# A nanobody against the C-terminal surface of glutathione S-transferase

The nanobody covers a largely helical surface near the C-terminal end of its target, glutathione S-transferase. Charged side chains border a small hydrophobic patch, and beyond it the chain shown ends in a short tail.

Target sequence: MKLIGSAASPYVRKVRVVMAEKRLDYQFVFEDVWSDDTTISSANPLGKVPCLIMDGSEAMFDSRVIVEYLDTMSPVGKLIPQQSRERAEVKTWEALADGVMDAGVLWRLEVTWPKRGEGERSQAWVDRQRAKVLAGIAAMSKGLGDKPFCSGIHLSLSDIAVGCALGWITYRFPEIDWRAEHANLAKLYDKLMLRPSFADTQP

Starting nanobody: QWQLVESGGGLVQAGGSLRLSCTASGFTFRIRAAGWYRQTAGNEREWVAFINDSGDTEYADSVKGRFTISRDNAKNTVYLQMNSLKPEDTAVYYCAALLRGLPRLSWGQGTPVTVSS

The predicted pose of the binder on its target:
């Protein structure tokens, strides 16, 4: 299998962490989707990473589809429960974490995309995205409570998605001091970072 | 330059005990959180134990009730007390830590432990 991605993408990191936790072998292929020379559209018509190329040359995207598939490939470290209510809870945690990452991406692109000219950037849009990031992190903290992991006593995809979101927010928005505001998230994040899967995939 | 230095490994009989130490050298960087890992030849590193700066601990099921992780903040040191050792505990033991002021996980070089039957 080949994983097309970038080291800085939190969505790519989520896939790489799942691969490591499941002990799955893959070739990581770097792609700069912003380059004029990018070939990403031949694998993903939406021009985005991550994209998984399977042994039959079939392409799979996005990160949510990929991680669900990877969890079925090995019994090692089951990350997504089979029971409908528990499964829905874990997928809702993933949606919350991905939503924080999505808002952060929209925020970052609004202020950094070089093809936006002066006067073409909306502070109201930036403020809206910032508010989503902060509300999402607060919801993560409330949902975690005093539990050792997001969905109970064991690591799941919920924790992997939350860890990727928090790590990426730290990387791209260091002015957001979520550790000071949410001590329980800081405890969870430090525990996740001590896993090789997270340590080896830092942006 | 700083590093994590493990010590306390060696040869012990089954049922015996060892205490591993892991010290962050260069007294500038304090340990925020730490873990112990072990590795046998040809296998991936296995997580053993975790401790954070609040003193919360977690253990792998294979060592619960036998191993205890602790810390001494004055010495910038983390310990692994290993009791009731079994031959299957034979491995190279690694310390890993998150240090305050450093963004990445730091690894020690490892200390070998051999448990004879």
């Amino acid at each position: 299998m080949k994983l097309i991605g970038s080291a800085a993408s939190p969505y790519v990191r989520k896939v790489r962490v799942v691969m490591a936790e499941k002990r799955l072998d893959y070739q990581f292929v770097f792609e700069d989707v912003w380059s004029d020379d990018t070939t990403i559209s031949s694998a993903n018509p939406l021009g985005k990473v991550p994209c998984l190329i399977m042994d039959g040359s079939e392409a799979m995207f996005d990160s949510r589809v990929i991680v669900e598939y990877l969890d079925t490939m090995s019994p090692v470290g089951k990350l997504i429960p089979q029971q409908s209510r528990e499964r829905a809870e874990v997928k809702t945690w993933e949606a919350l974490a991905d939503g924080v990452m999505d808002a952060g991406v929209l925020w970052r692109l609004e202020v950094t995309w070089p093809k936006r000219g002066e006067g073409e950037r909306s502070q109201a849009w930036v403020d809206r995205q910032r508010a989503k990031v902060l509300a999402g992190i607060a919801a993560m903290s409330k949902g975690l409570g005093d539990k050792p992991f997001c969905s109970g006593i064991h690591l799941s995809l919920s924790d992997i998605a939350v860890g990727c979101a928090l790590g990426w927010i730290t990387y791209r928005f260091p002015e957001i001091d979520w550790r000071a505001e949410h001590a329980n998230l800081a405890k969870l994040y430090d525990k996740l970072m001590l896993r090789p899967s997270f340590a080896d995939t830092q942006p | 330059q700083w590093q994590l230095v493990e010590s306390g490994g060696g040869l012990v009989q089954a049922g015996g005990s060892l205490r591993l130490s892991c010290t962050a050298s260069g007294f500038t960087f304090r340990i925020r959180a730490a873990g112990w890992y072990r590795q046998t030849a040809g296998n991936e590193r296995e997580w053993v134990a975790f401790i954070n700066d609040s003193g919360d601990t977690e253990y792998a099921d294979s060592v619960k009730g036998r191993f205890t992780i602790s810390r001494d903040n004055a010495k910038n040191t983390v310990y692994l007390q290993m009791n009731s050792l079994k031959p299957e505990d034979t491995a190279v033991y690694y310390c890993a830590a998150l240090l305050r002021g450093l963004p990445r996980l730091s690894w020690g070089q490892g200390t070998p432990v051999t448990v004879s039957s």

Residues are numbered sequentially along each chain, not by an antibody scheme. All structures are computed, and every effect comes from comparing predicted interfaces, not from measurement.

The target's hydrophobic patch is made of Met193, Leu194, Pro196 and Ala199. Its charged border includes Arg179, Lys187, Asp190 and Lys191, and the tail ends in Gln202 and Pro203.

## The edges of the contact

The first candidate changes binder Asp56 to Ser in CDR2 and Pro103 to Gly in CDR3. Asp56 only grazes target Lys187, as Pro103 does target Met193 and Gln202. Relative to the starting design, the pair is predicted to disfavor complex formation. No reliable binding arrangement emerges, and neither replacement can be blamed alone.

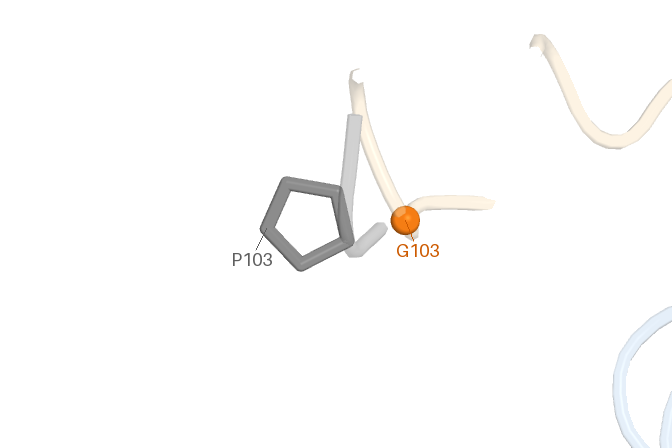
Pro103 to Gly, with the old side chain gray and the new one orange; target residues, blue in close-ups, are too distant to be drawn here. In every panel, a dashed line is a polar contact in that particular model; some don't hold up in repeat predictions, and the text doesn't count them.

Binder Ala34 to Lys replaces a CDR1 residue that brushes target Leu194. Of the two, the better predicted binder is the starting design. The variant cannot be placed with confidence, perhaps because a long, charged side chain fits poorly beside a leucine.

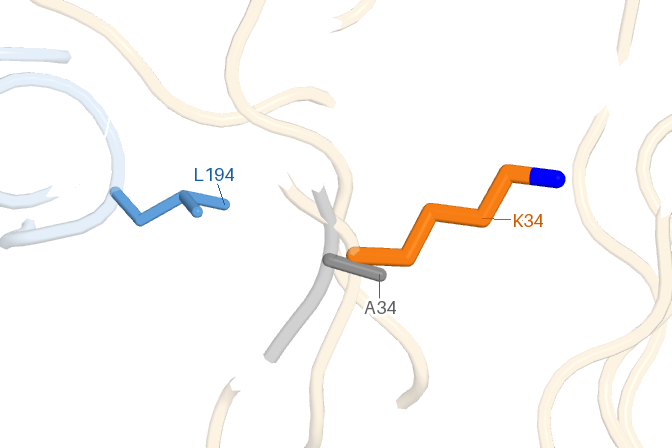
Ala34 to Lys beside target Leu194, with the variant laid onto the earlier design's pose.

## CDR3, the tail and the neighboring helix

The next candidate combines binder Pro103 to Arg with Arg104 to Asn. Pro103 lies lightly against target Met193 and Gln202, while Arg104 rests on Gln202. With both introduced, the predicted verdict for binding is a large improvement, and this becomes the current lead.

Arg103 takes over the packing against target Gln202, hydrogen-bonds to it through its own backbone, and bonds to the target backbone at Gln202 and Pro203. Asn104 hardly reaches Gln202. Elsewhere, binder Ala33 meets target Leu194, and binder Asn52 gains a hydrogen bond to target Asp190, which loses its salt bridge with binder Arg32. Anchoring the tail is a plausible cause, though this candidate cannot separate the replacements.

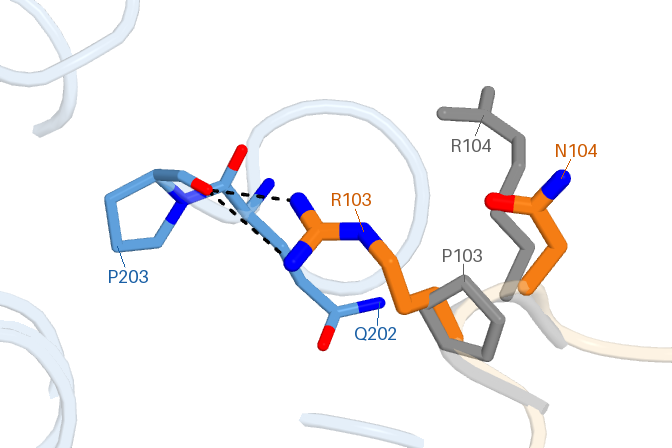
Pro103 to Arg and Arg104 to Asn near target Gln202 and Pro203, with the old binder laid onto the new pose.

Binder Leu98 to Phe comes with Arg103 to His. Leu98 covers target Met193 and Leu194, and Arg103 holds the tail. Against the current lead, the pair is predicted to strongly disfavor complex formation. Phe98 keeps Met193 but loses Leu194. His103 retains its packing and its own backbone bond to Gln202, but not the bonds to the target backbone. Either loss could matter.

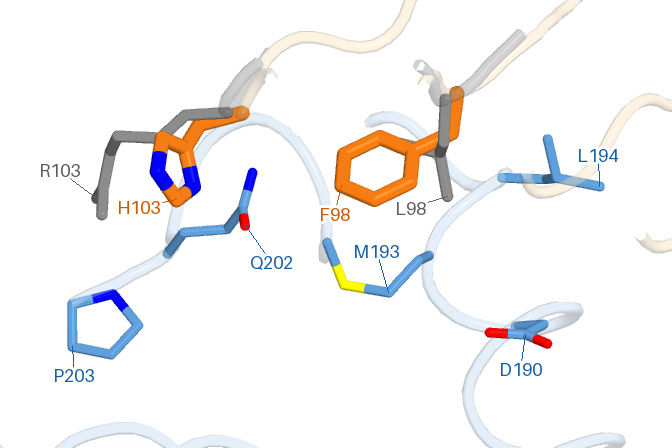
Arg103 to His and Leu98 to Phe with target Asp190, Met193, Leu194, Gln202 and Pro203.

Binder Glu58 to Asp shortens a CDR2 side chain that lies against target Lys191 and forms a salt bridge with it. Neither the variant nor the current lead is clearly the better predicted binder, so Glu58 stays. Asp58 keeps the bridge without the packing, and binder Arg32 regains its bridge to target Asp190, which may compensate.

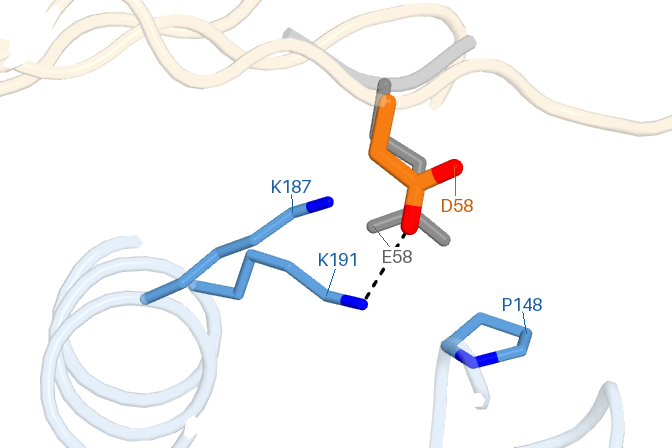
Glu58 to Asp with target Pro148, Lys187 and Lys191.

Binder Arg103 to Gly removes the side chain at target Gln202 and Pro203. If it is introduced, binding is expected to be greatly impaired. The prediction settles on no dependable complex. Since Asn104 remains, this points to the arginine itself as important.

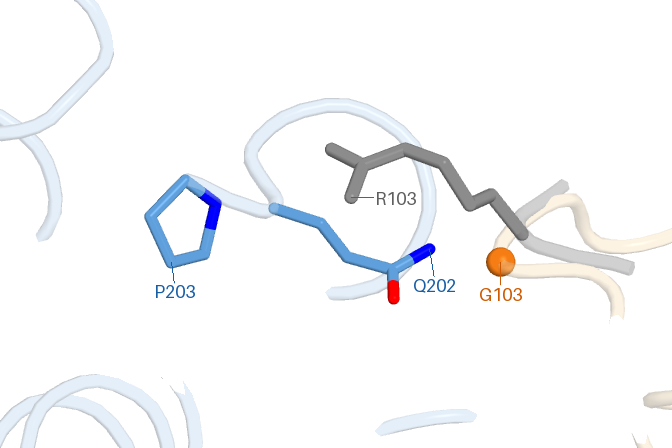
Arg103 to Gly near target Gln202 and Pro203, with the variant laid onto the earlier design's pose.

Binder Arg103 to Pro exchanges the same tail contact for the original residue. Relative to the current lead, the reversion seems to strongly disfavor the modelled complex. Placement is again uncertain. Proline has neither a backbone NH nor side-chain donors, so it probably cannot reproduce arginine's hydrogen bonds.

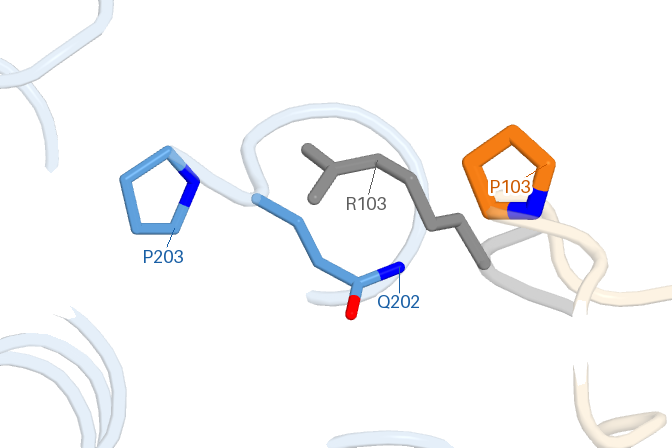
Arg103 to Pro beside target Gln202 and Pro203.

## The CDR loops from Lys187 to the tail

Binder Asp56 to Ser now comes alone, at a position that sits against target Lys187. Of the two designs, the better predicted binder is the variant, which becomes the current lead. Ser56 still contacts Lys187, and binder Arg32 gains packing against target Arg179. Removing an acid beside a lysine is not an obvious gain, so the smaller side chain may simply fit better. The first candidate's setback may therefore reflect Gly103 or the different background.

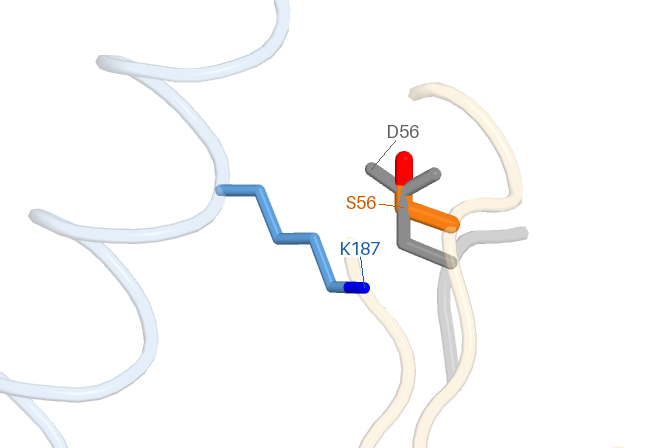
Asp56 to Ser against target Lys187.

Binder Gly35 to Leu is paired with Asp53 to Glu. Gly35 skims target Leu194, and Asp53 lies near the like charge of target Asp190. With both in place, the predicted verdict is severe impairment. No trustworthy complex results. Leucine may crowd the interface, or glutamate may bring the negative charges closer.

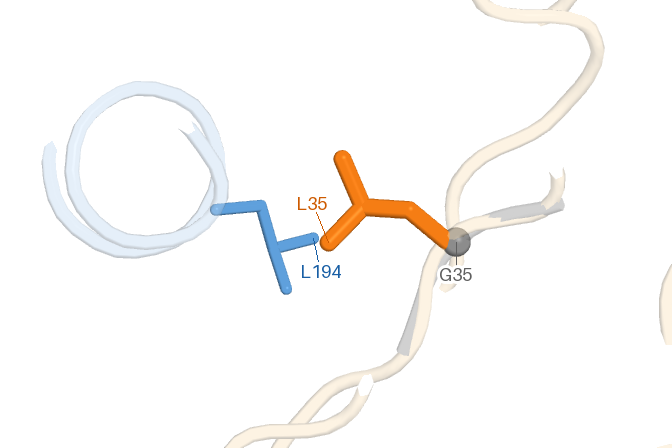
Gly35 to Leu beside target Leu194, with the variant laid onto the earlier design's pose.

Binder Arg103 to Gly returns, now alongside Ser56, again removing the side chain at target Gln202 and Pro203. Compared with the current lead, it is predicted to make complex formation much less favorable. The binder has no well-defined position, suggesting that Ser56 cannot make up for the tail contact.

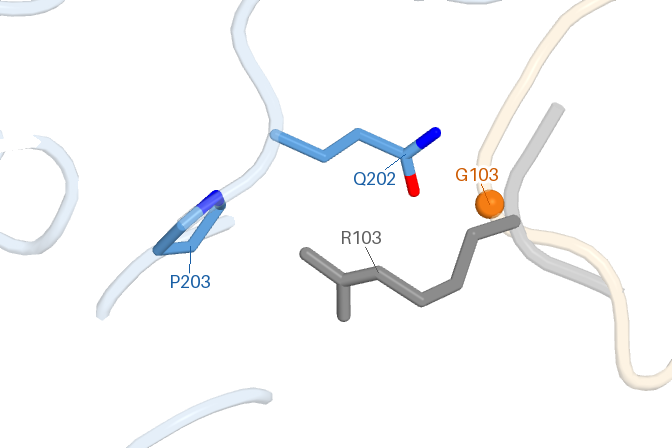
Arg103 to Gly with target Gln202 and Pro203, the variant overlaid on the earlier design's pose.

Binder Ser56 to Thr adds a methyl group to the residue touching target Lys187. Here the better predicted binder is the current lead, by a wide margin. The variant yields no reliable contacts to inspect. With serine also preferred to aspartate, the site may suit a small, unbranched side chain.

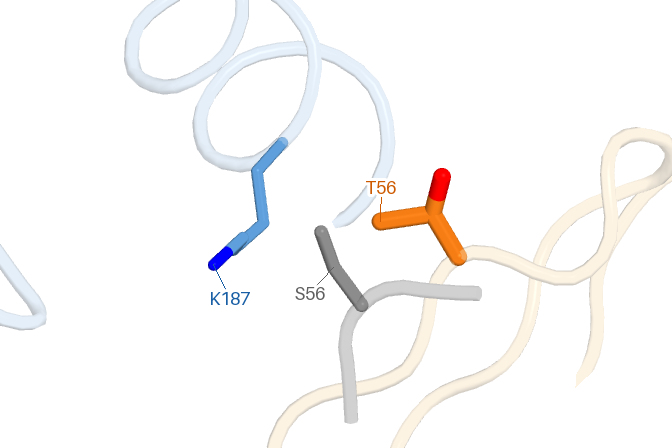
Ser56 to Thr beside target Lys187.

Binder Glu58 to Asp is repeated in the current lead, where Glu58 lies against both target Lys187 and Lys191 and forms salt bridges with them. If it is introduced here, the expected verdict is impairment. Asp58 bridges only to Lys191, while binder Arg32 trades packing against target Arg179 for a bridge to Asp190. Glutamate's extra length probably matters once Lys187 is within reach, which would explain why shortening it earlier makes little difference.

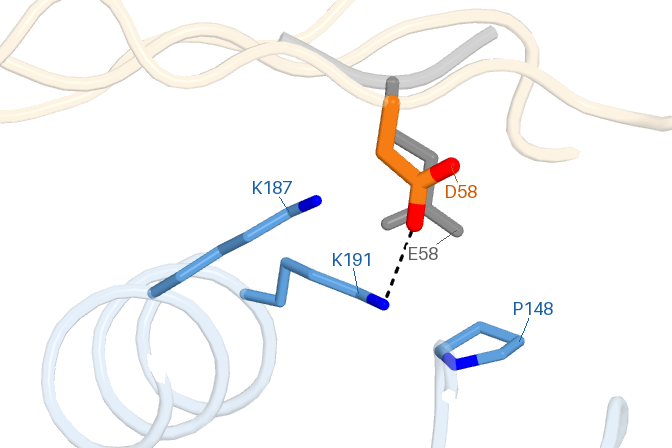
Glu58 to Asp among target Pro148, Lys187 and Lys191.

Binder Asn52 to Asp puts an acid in place of the amide that touches and hydrogen-bonds to target Asp190. Relative to the current lead, this appears to strongly disfavor the computed complex. Asp52 leaves Asp190 and rests against target Lys187, and binder Ala33 loses target Leu194. The side chains are similar in size, so charge repulsion and the lost hydrogen-bond donor are the likely causes.

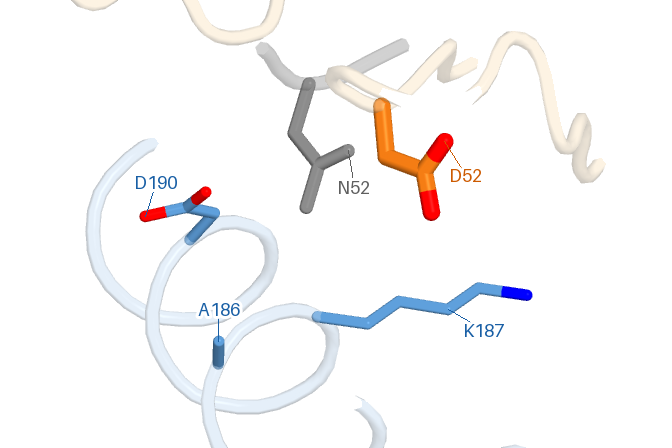
Asn52 to Asp with target Ala186, Lys187 and Asp190.

Binder Phe50 to Leu accompanies Thr57 to Leu. Phe50 spans target Lys187, Asp190, Lys191 and Leu194, and the backbone of Thr57 hydrogen-bonds to Lys187. Of the two designs, the current lead is by far the better predicted binder. The variant finds no convincing placement. Losing the broad aromatic ring is a plausible reason, but Leu57 may contribute.

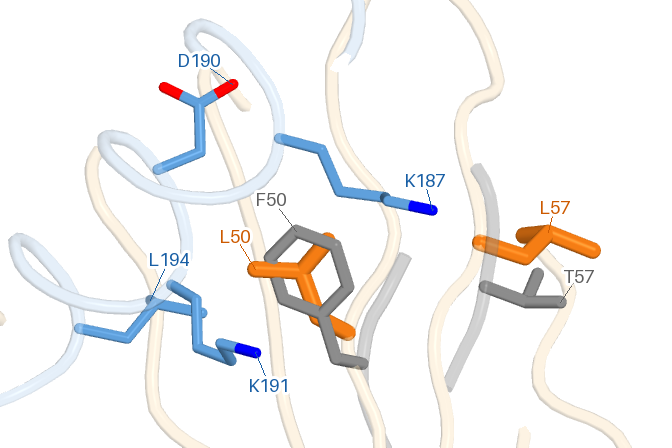
Phe50 to Leu and Thr57 to Leu with target Lys187, Asp190, Lys191 and Leu194.

Binder Leu102 to Thr alters a CDR3 residue with no consistent target contact. With this replacement, the predicted verdict for binding is improvement, and it is carried forward. Thr102 makes no lasting contact either, so the contacts do not explain the gain.

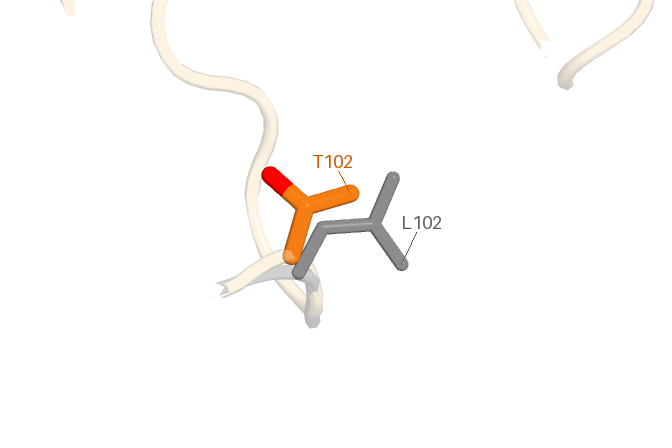
Leu102 to Thr, with no target residue close enough to be drawn.

## The whole interface

The best design carries Asp56 to Ser, Leu102 to Thr, Pro103 to Arg and Arg104 to Asn. It is predicted to bind far better than the starting nanobody, with a confidently modelled interface.

Final nanobody: QWQLVESGGGLVQAGGSLRLSCTASGFTFRIRAAGWYRQTAGNEREWVAFINDSGSTEYADSVKGRFTISRDNAKNTVYLQMNSLKPEDTAVYYCAALLRGTRNLSWGQGTPVTVSS

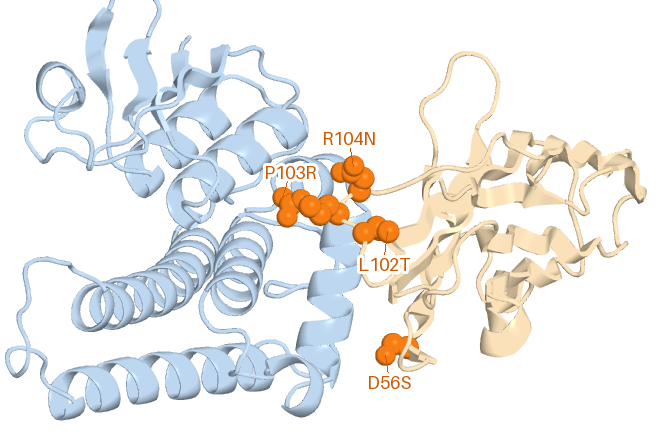
The final complex, with the target pale blue, the binder pale orange and the side chains that differ from the start as orange spheres.

The predictions favor a binder that holds both the target's tail and its charged helix. They prefer arginine at binder position 103 to bond with the tail's backbone, a neutral amide at 52 facing target Asp190, a small serine at 56 against Lys187, and a glutamate at 58 long enough to reach Lys187 and Lys191. Threonine is preferred to leucine at binder position 102, for unclear reasons.

Binder Phe50 and Leu98 cover the patch around target Leu194 and seem worth keeping, although each is replaced only as part of a pair. The predictions argue against glycine or proline at binder position 103, aspartate at 52, threonine at 56 and lysine at 34, and less certainly against added bulk at 35.